# Designing a minibinder against a DUF2789 domain-containing protein

This site on a DUF2789 domain-containing protein from Pseudomonadota posed a mixed chemical problem. Its loops offered oily valines and phenylalanines beside exposed backbone groups and an acidic side chain, so a helical binder had to cover nonpolar surface without stranding polar atoms. All structures and outcomes below were computed, and remain unverified by experiment.

Target sequence: MEMHQHSMPDLFRQLGLDSSEESIRDFVNNHSGLVVGTALYEAFFWSPSQATFLKEAIEEDADWAEVVDQLDAMLRG

Starting 85-residue minibinder: SMLRQFIEKQFRNLERLIITYARNKLMTPEVVEQMFRVLDRLFDVLMEKIEESSVSEKEKEELRELVRSSHEATEELIIELPAAQ

Here is the predicted structure of the unmutated complex.
């Protein structure tokens, strides 16, 4: 059901970040290395609104949860 | 050992992000507090992984010392970097 599956660019736009492929790659490279024991939304480089969105997406919004999990994996390296 | 390399990578990754934030002048009191929480949780998780591992008790003690010294070094890094702002 692709109509309900958000893309990585969709996620970056939702977070208020530049969503081009180059910008996404740069973000991941610059923030890669999220350490074990820290949830994605607990990373210190998010704004409060970004962290809240990511937490709610994981806990309450199945439509976003898969792409947010993908971002988590990318940032853990 | 693989566990040792994993531990060292965690601390290297965290230190790199801390240094990046300091150089970009993003070290607010709130960010610093969160850095300490992340560091303390990392310590706890790594100590648990050491205890659950199948390595010898001698190696476990060596890894515990690595985690303790790395935790202390990272605390010093967080404290010292904001002072350079």
């Amino acid at each position: 059901m692709e109509m309900h599956q958000h893309s990585m660019p969709d996620l970056f736009r939702q977070l208020g970040l530049d969503s081009s492929e180059e910008s996404i790659r740069d973000f991941v490279n610059n923030h890669s290395g999220l350490v074990v024991g820290t949830a994605l939304y607990e990373a210190f480089f998010w704004s409060p609104s970004q962290a809240t969105f990511l937490k709610e997406a994981i806990e309450e919004d199945a439509d976003w949860a898969e792409v947010v999990d993908q971002l988590d994996a990318m940032l853990r390296g | 050992s693989m566990l040792r390399q994993f531990i060292e990578k965690q601390f290297r990754n965290l230190e790199r992000l801390i240094i990046t934030y300091a150089r970009n002048k993003l070290m607010t009191p709130e960010v610093v507090e969160q850095m300490f929480r992340v560091l303390d949780r990392l310590f706890d998780v790594l100590m648990e992984k050491i205890e659950e591992s199948s390595v010898s008790e001698k190696e476990k003690e060596e890894l515990r010392e690595l985690v303790r010294s790395s935790h202390e070094a990272t605390e010093e890094l967080i404290i010292e970097l904001p002072a350079a702002q």

At the start, the binder's helix 1 ran along target residues H31 to V36 and reached F44 and F45, while helix 2 met target V35 to G37, E42 and F44. Each mutant was built from, and compared with, the working design, meaning the best one so far.

## Q34F/R41Y

With Q34F/R41Y, the binder was predicted to hold the target less avidly. On helix 2, Q34 had hydrogen-bonded to the backbone of target E42, while R41 had bonded to the backbone of G37 and formed a salt bridge with E42. The mutant had no reliable pose, perhaps because the rings could not replace those polar links.

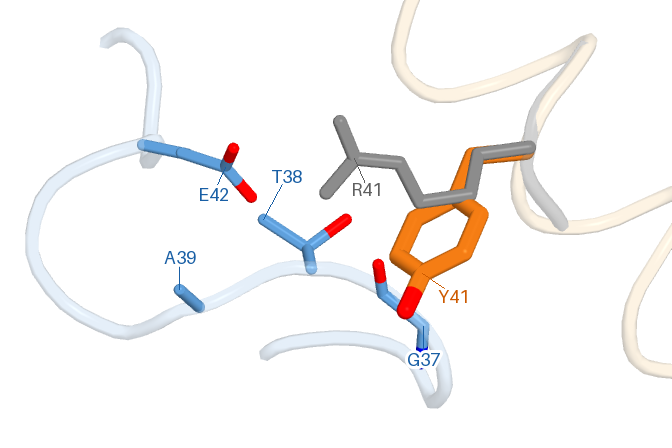
R41Y near target G37, T38, A39 and E42, with the mutant overlaid on the earlier pose (old side chain gray, new one orange, target residues blue). Dashes in these pictures mark polar contacts in a single prediction; the description keeps to bonds found in a majority of the models.

## K58E

With K58E, the modelled complex seemed about as tightly bound, and the mutation was set aside. Neither side chain at this helix 3 position made lasting contact with the target.

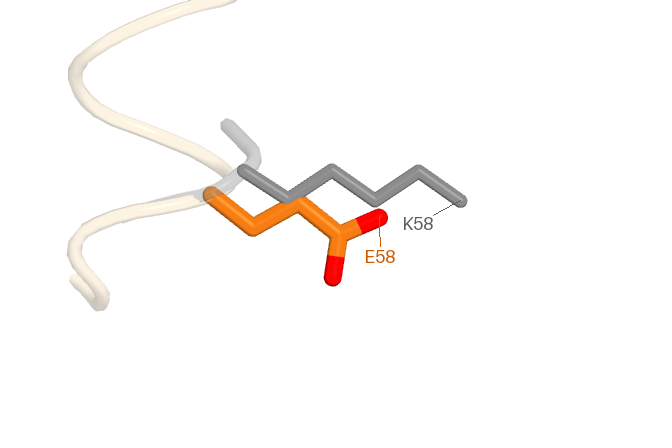
K58E, with no target residue near enough to draw.

## K9R

Set against the working design, K9R was indistinguishable in predicted binding and was not kept. On helix 1, the lysine had only grazed target G77, and the arginine found no steady partner.

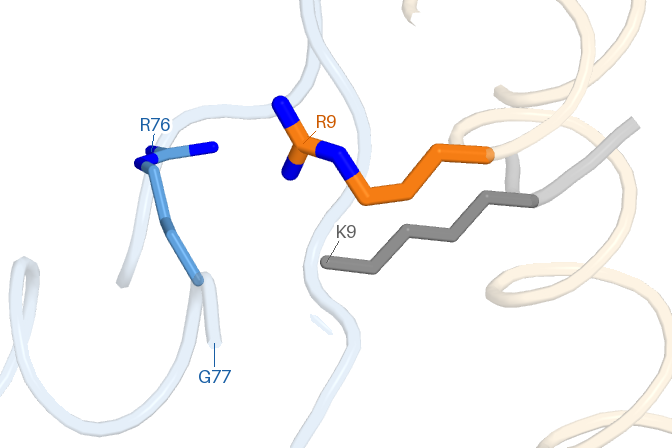
K9R beside target R76 and G77.

## L17Q/S70A

As a result of L17Q/S70A, predicted affinity was gained, and this became the working design. On helix 1, L17 had rested against target H31, G33 and F44. Glutamine still lay against F44 but also hydrogen-bonded to the H31 backbone, plausibly suiting this half-polar spot. Position 70 on helix 3 had no steady contact either way, though neither mutation was tested alone.

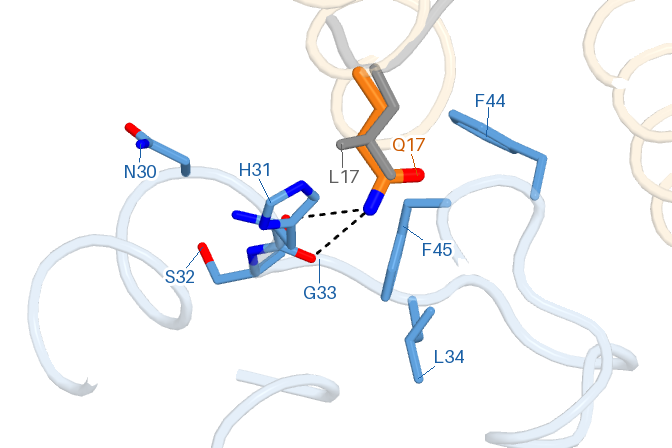
L17Q among target N30 to L34, F44 and F45.

## K9M/Q17R

With K9M/Q17R, the binder was expected to bind far less avidly. No dependable pose emerged. K9 had been peripheral, so the likelier cause was that a long, charged arginine could not copy Q17's fit between target H31 and F44.

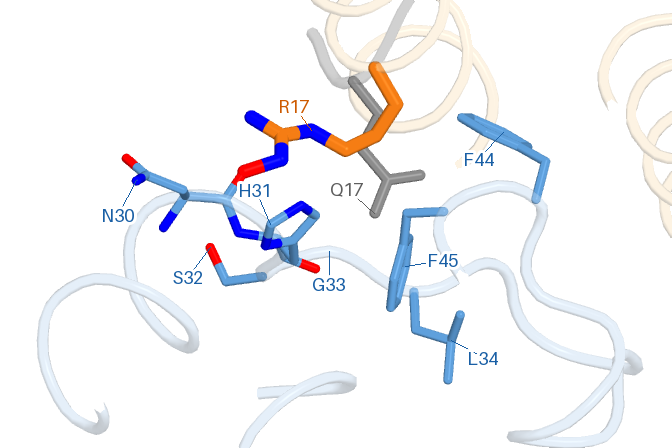
Q17R among target N30 to L34, F44 and F45.

## Q17I/V45L

With Q17I/V45L, the modelled complex seemed much more loosely bound. Isoleucine could not donate Q17's hydrogen bond to target H31, and leucine added bulk where V45, on helix 2, had met target V36. The pose became uncertain, and since the nonpolar L17 had been tolerated, shape may have mattered too.

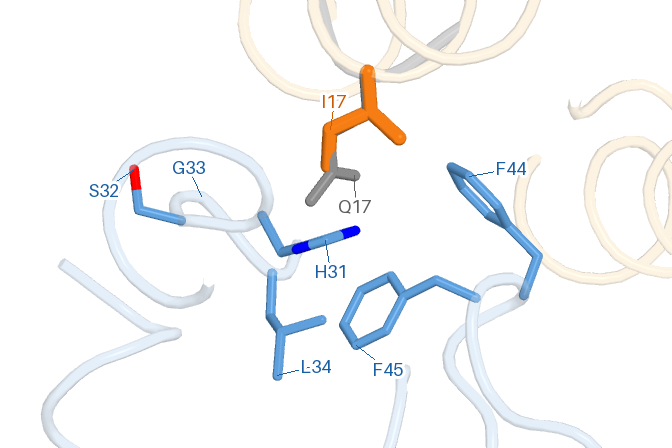
Q17I near target H31 to L34, F44 and F45, with the mutant overlaid on the earlier pose.

## F6E/L14I

The F6E/L14I mutant proved superior in predicted binding and became the working design. On helix 1, E6 gave up F6's contact with target V36, while I14 brushed only V35 where leucine had also brushed F44. Binder Q10, I18 and V38 gained packing against target V35, F44 and T38 respectively, and binder V31 lost its packing on F44, suggesting that the helices had resettled.

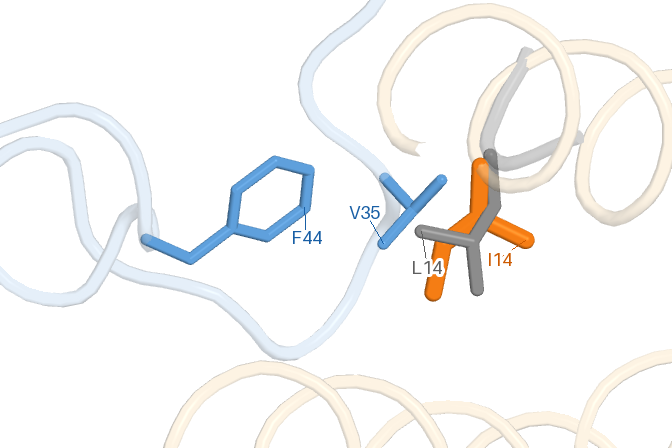
L14I beside target V35 and F44.

## R16L/V45S

R16L/V45S cost a great deal of predicted affinity. On helix 1, R16 had hydrogen-bonded to the backbone of target S32, which leucine's side chain cannot do, and serine offered target V36 less nonpolar surface than V45 had. Either change might explain why no credible pose remained.

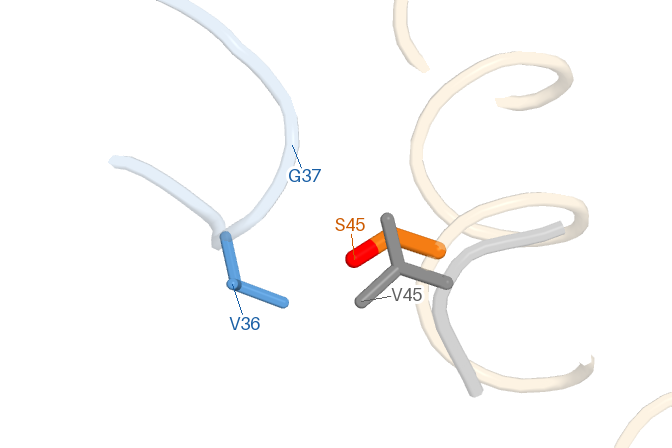
V45S beside target V36 and G37.

## R16Q/V45Y

With R16Q/V45Y, the model suggested far less avid binding and gave no trustworthy pose. Glutamine may have been too short to reach target S32 as R16 had, and tyrosine may have crowded target V36.

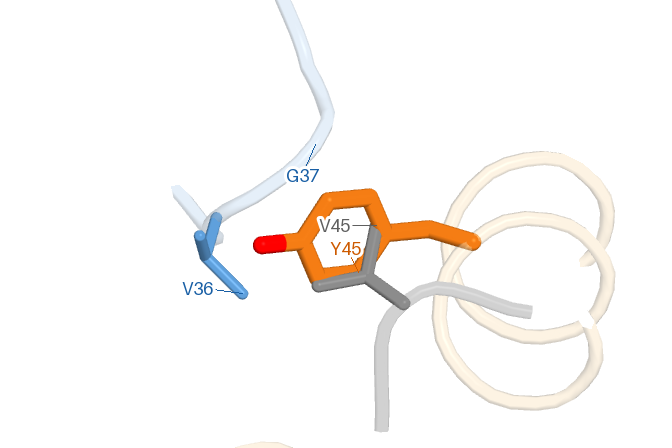
V45Y beside target V36 and G37.

## I14L

With I14L, the computed complex seemed more tightly bound, and the reversion was carried forward. Leucine again touched target F44 lightly as well as V35, perhaps helped by its better fit to a helix. The new working design differed from the L17Q/S70A design only by F6E, so the glutamate accounted for the earlier gain.

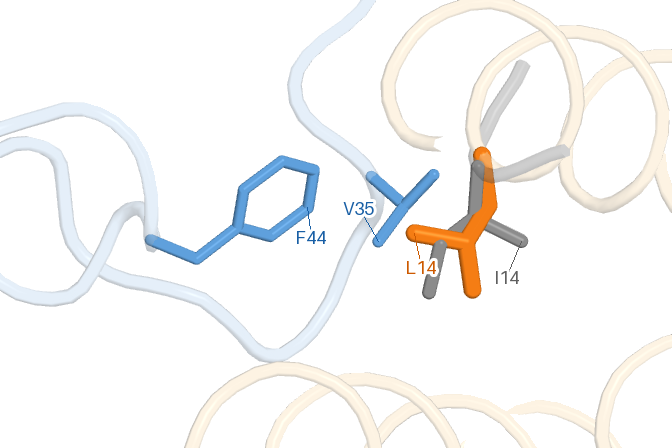
I14L beside target V35 and F44.

## Q34Y

Against the working design, Q34Y showed inferior predicted binding. Tyrosine lay against target A43 and F44 but lost the hydrogen bond to the E42 backbone. Binder N13 gained a bond to the target's R76 backbone and binder V31 regained F44, yet Q17 and I18 lost their packing on F44, as did Y21 on F45. The ring apparently disturbed how helix 1 sat.

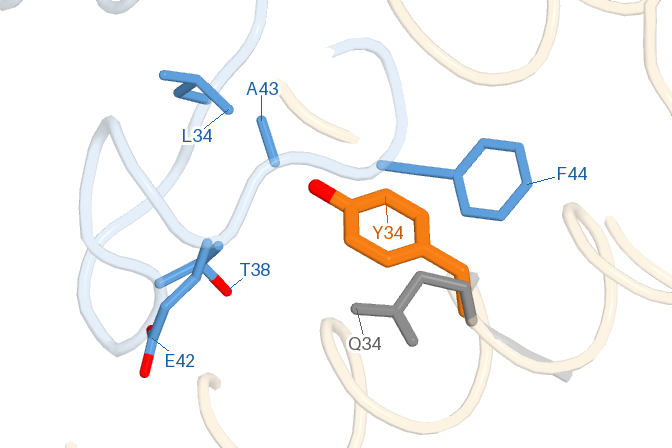
Q34Y near target L34, T38 and E42 to F44, with the old binder overlaid on the new pose.

## R12S/K58E

As a result of R12S/K58E, much predicted affinity was lost. Neither position, on helices 1 and 3, steadily touched the target before or after, so the contacts offered no explanation.

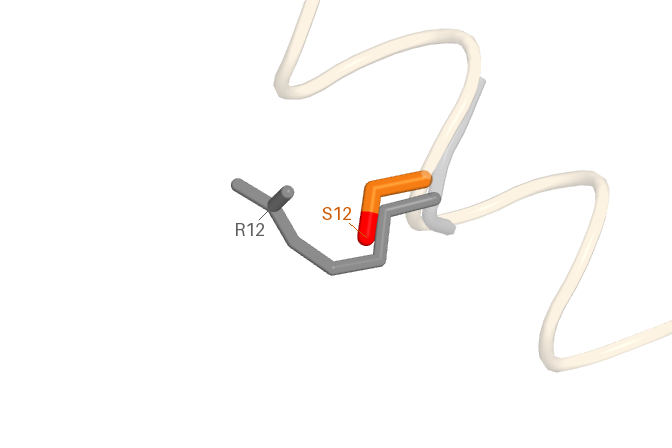
R12S, with no target residue within drawing range.

## R12S

With R12S alone, the binder was expected to bind less avidly, though the drop was smaller than with K58E alongside. Again no contact accounted for it. Serine may have weakened the helix, or the lost positive charge may have mattered against this acidic target.

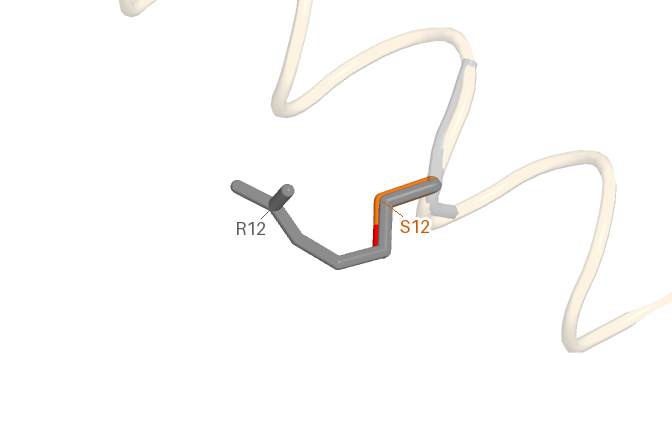
R12S, with no target residue close enough to show.

## Q34R/L42V

With Q34R/L42V, the modelled complex seemed far looser. Arginine stayed against target F44 but hydrogen-bonded to the backbones of F44 and W46 instead of E42. On helix 2, the smaller V42 still met target V35. Binder L14 also settled onto V35, and Q17 gained bonds to the target's S32 and G33 backbones. These added contacts left the loss unexplained.

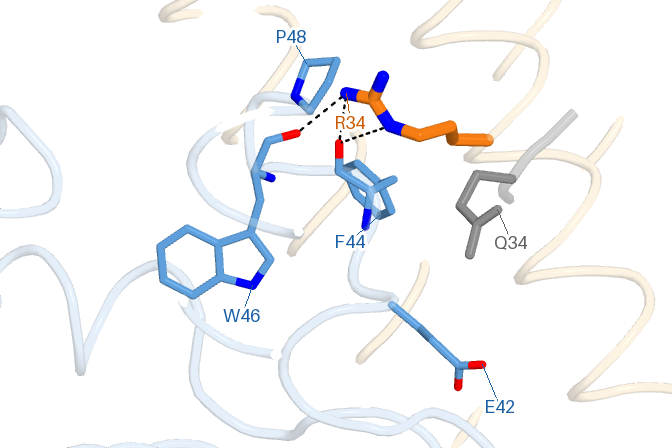
Q34R near target E42, F44, W46 and P48.

## T20L

Compared with the working design, T20L was inferior in computed binding. On helix 1, threonine had skimmed target N30, whereas leucine pressed against it, and binder Q17 gained a bond to the target's S32 backbone. A greasy side chain may have been a poor neighbor for the polar asparagine.

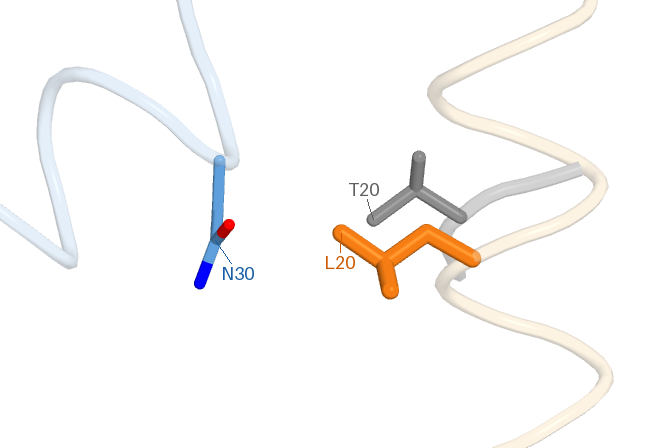
T20L beside target N30.

## R16Q/V31L

R16Q/V31L brought a large loss of predicted affinity and left no convincing pose. V31, on helix 2, had been only faintly in touch with target F44. Because V45 was intact this time, suspicion grew around the removal of R16 and its bond to target S32.

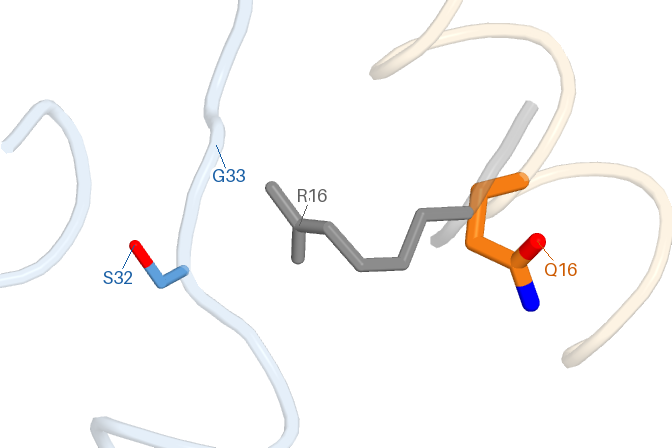
R16Q beside target S32 and G33.

## L14I/T20W

With L14I/T20W, the binder was predicted to bind much less avidly, and its placement became unreliable. Both positions had made only light contacts, L14 with target V35 and F44, and T20 with N30. Isoleucine had previously allowed a pose, so the bulky tryptophan was the likelier disruption.

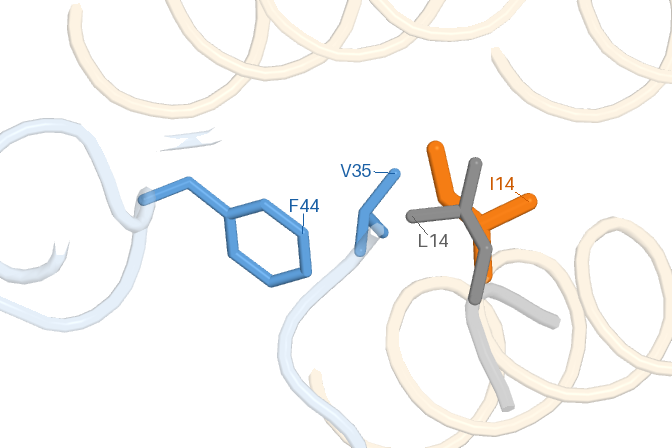
L14I next to target V35 and F44.

## R16N/L42I

With R16N/L42I, the computed complex seemed far more loosely bound, with no well-supported pose. Asparagine was probably too short to keep R16's bond to target S32, while isoleucine reshaped the surface that L42 had presented to target V35.

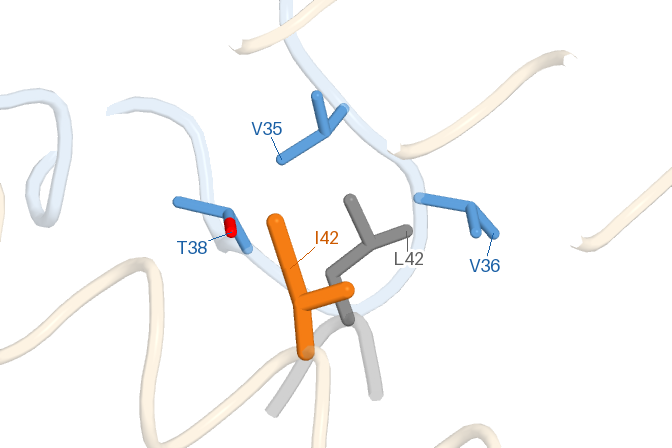
L42I beside target V35, V36 and T38.

## V38R

V38R was indistinguishable from the working design in predicted binding and was not kept. On helix 2, arginine retained valine's contact with target T38 and formed a salt bridge with E42. However, binder R41 lost its own bridge to E42 and Q34 lost its backbone bond, so the changes seemingly cancelled.

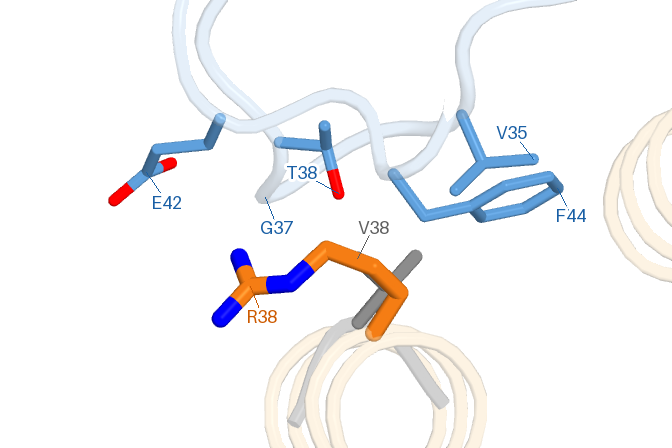
V38R among target V35, G37, T38, E42 and F44.

## The F6E/L17Q/S70A design

The best design overall carried F6E/L17Q/S70A. Its predicted binding far exceeded that of the start, and its interface was modelled with confidence.

Final sequence: SMLRQEIEKQFRNLERQIITYARNKLMTPEVVEQMFRVLDRLFDVLMEKIEESSVSEKEKEELRELVRSAHEATEELIIELPAAQ

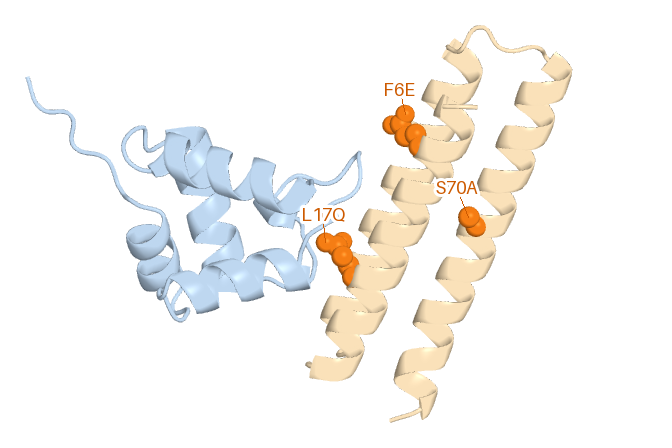
The whole final complex, with the target pale blue, the binder pale orange and the side chains that differ from the start as orange spheres.

## What the target wanted from a binder

The predictions favored polar side chains that could reach the target's backbone. Binder Q10 bonded to target V36, R16 to S32, Q17 to H31 and Q34 to E42, while N13 lay over G33. R41 supplied a salt bridge to E42, and a second arginine at binder position 38 merely took it over.

Nonpolar contacts completed the interface. Binder I18, Y21 and M35, together with Q17 and Q34, covered target F44, and Y21 also reached F45. Binder V38, L42 and V45 met target T38, V35 and V36 respectively. Leucine was preferred to isoleucine at binder position 14, and glutamate to phenylalanine at 6, despite making less contact.

The models disfavored large hydrophobic residues at binder position 20, aromatic rings at 34, and serine in place of the non-contacting R12. Every mutant that replaced R16, Q17, L42 or V45 also fared far worse, although each carried a second mutation, so the case for keeping those residues remained an inference.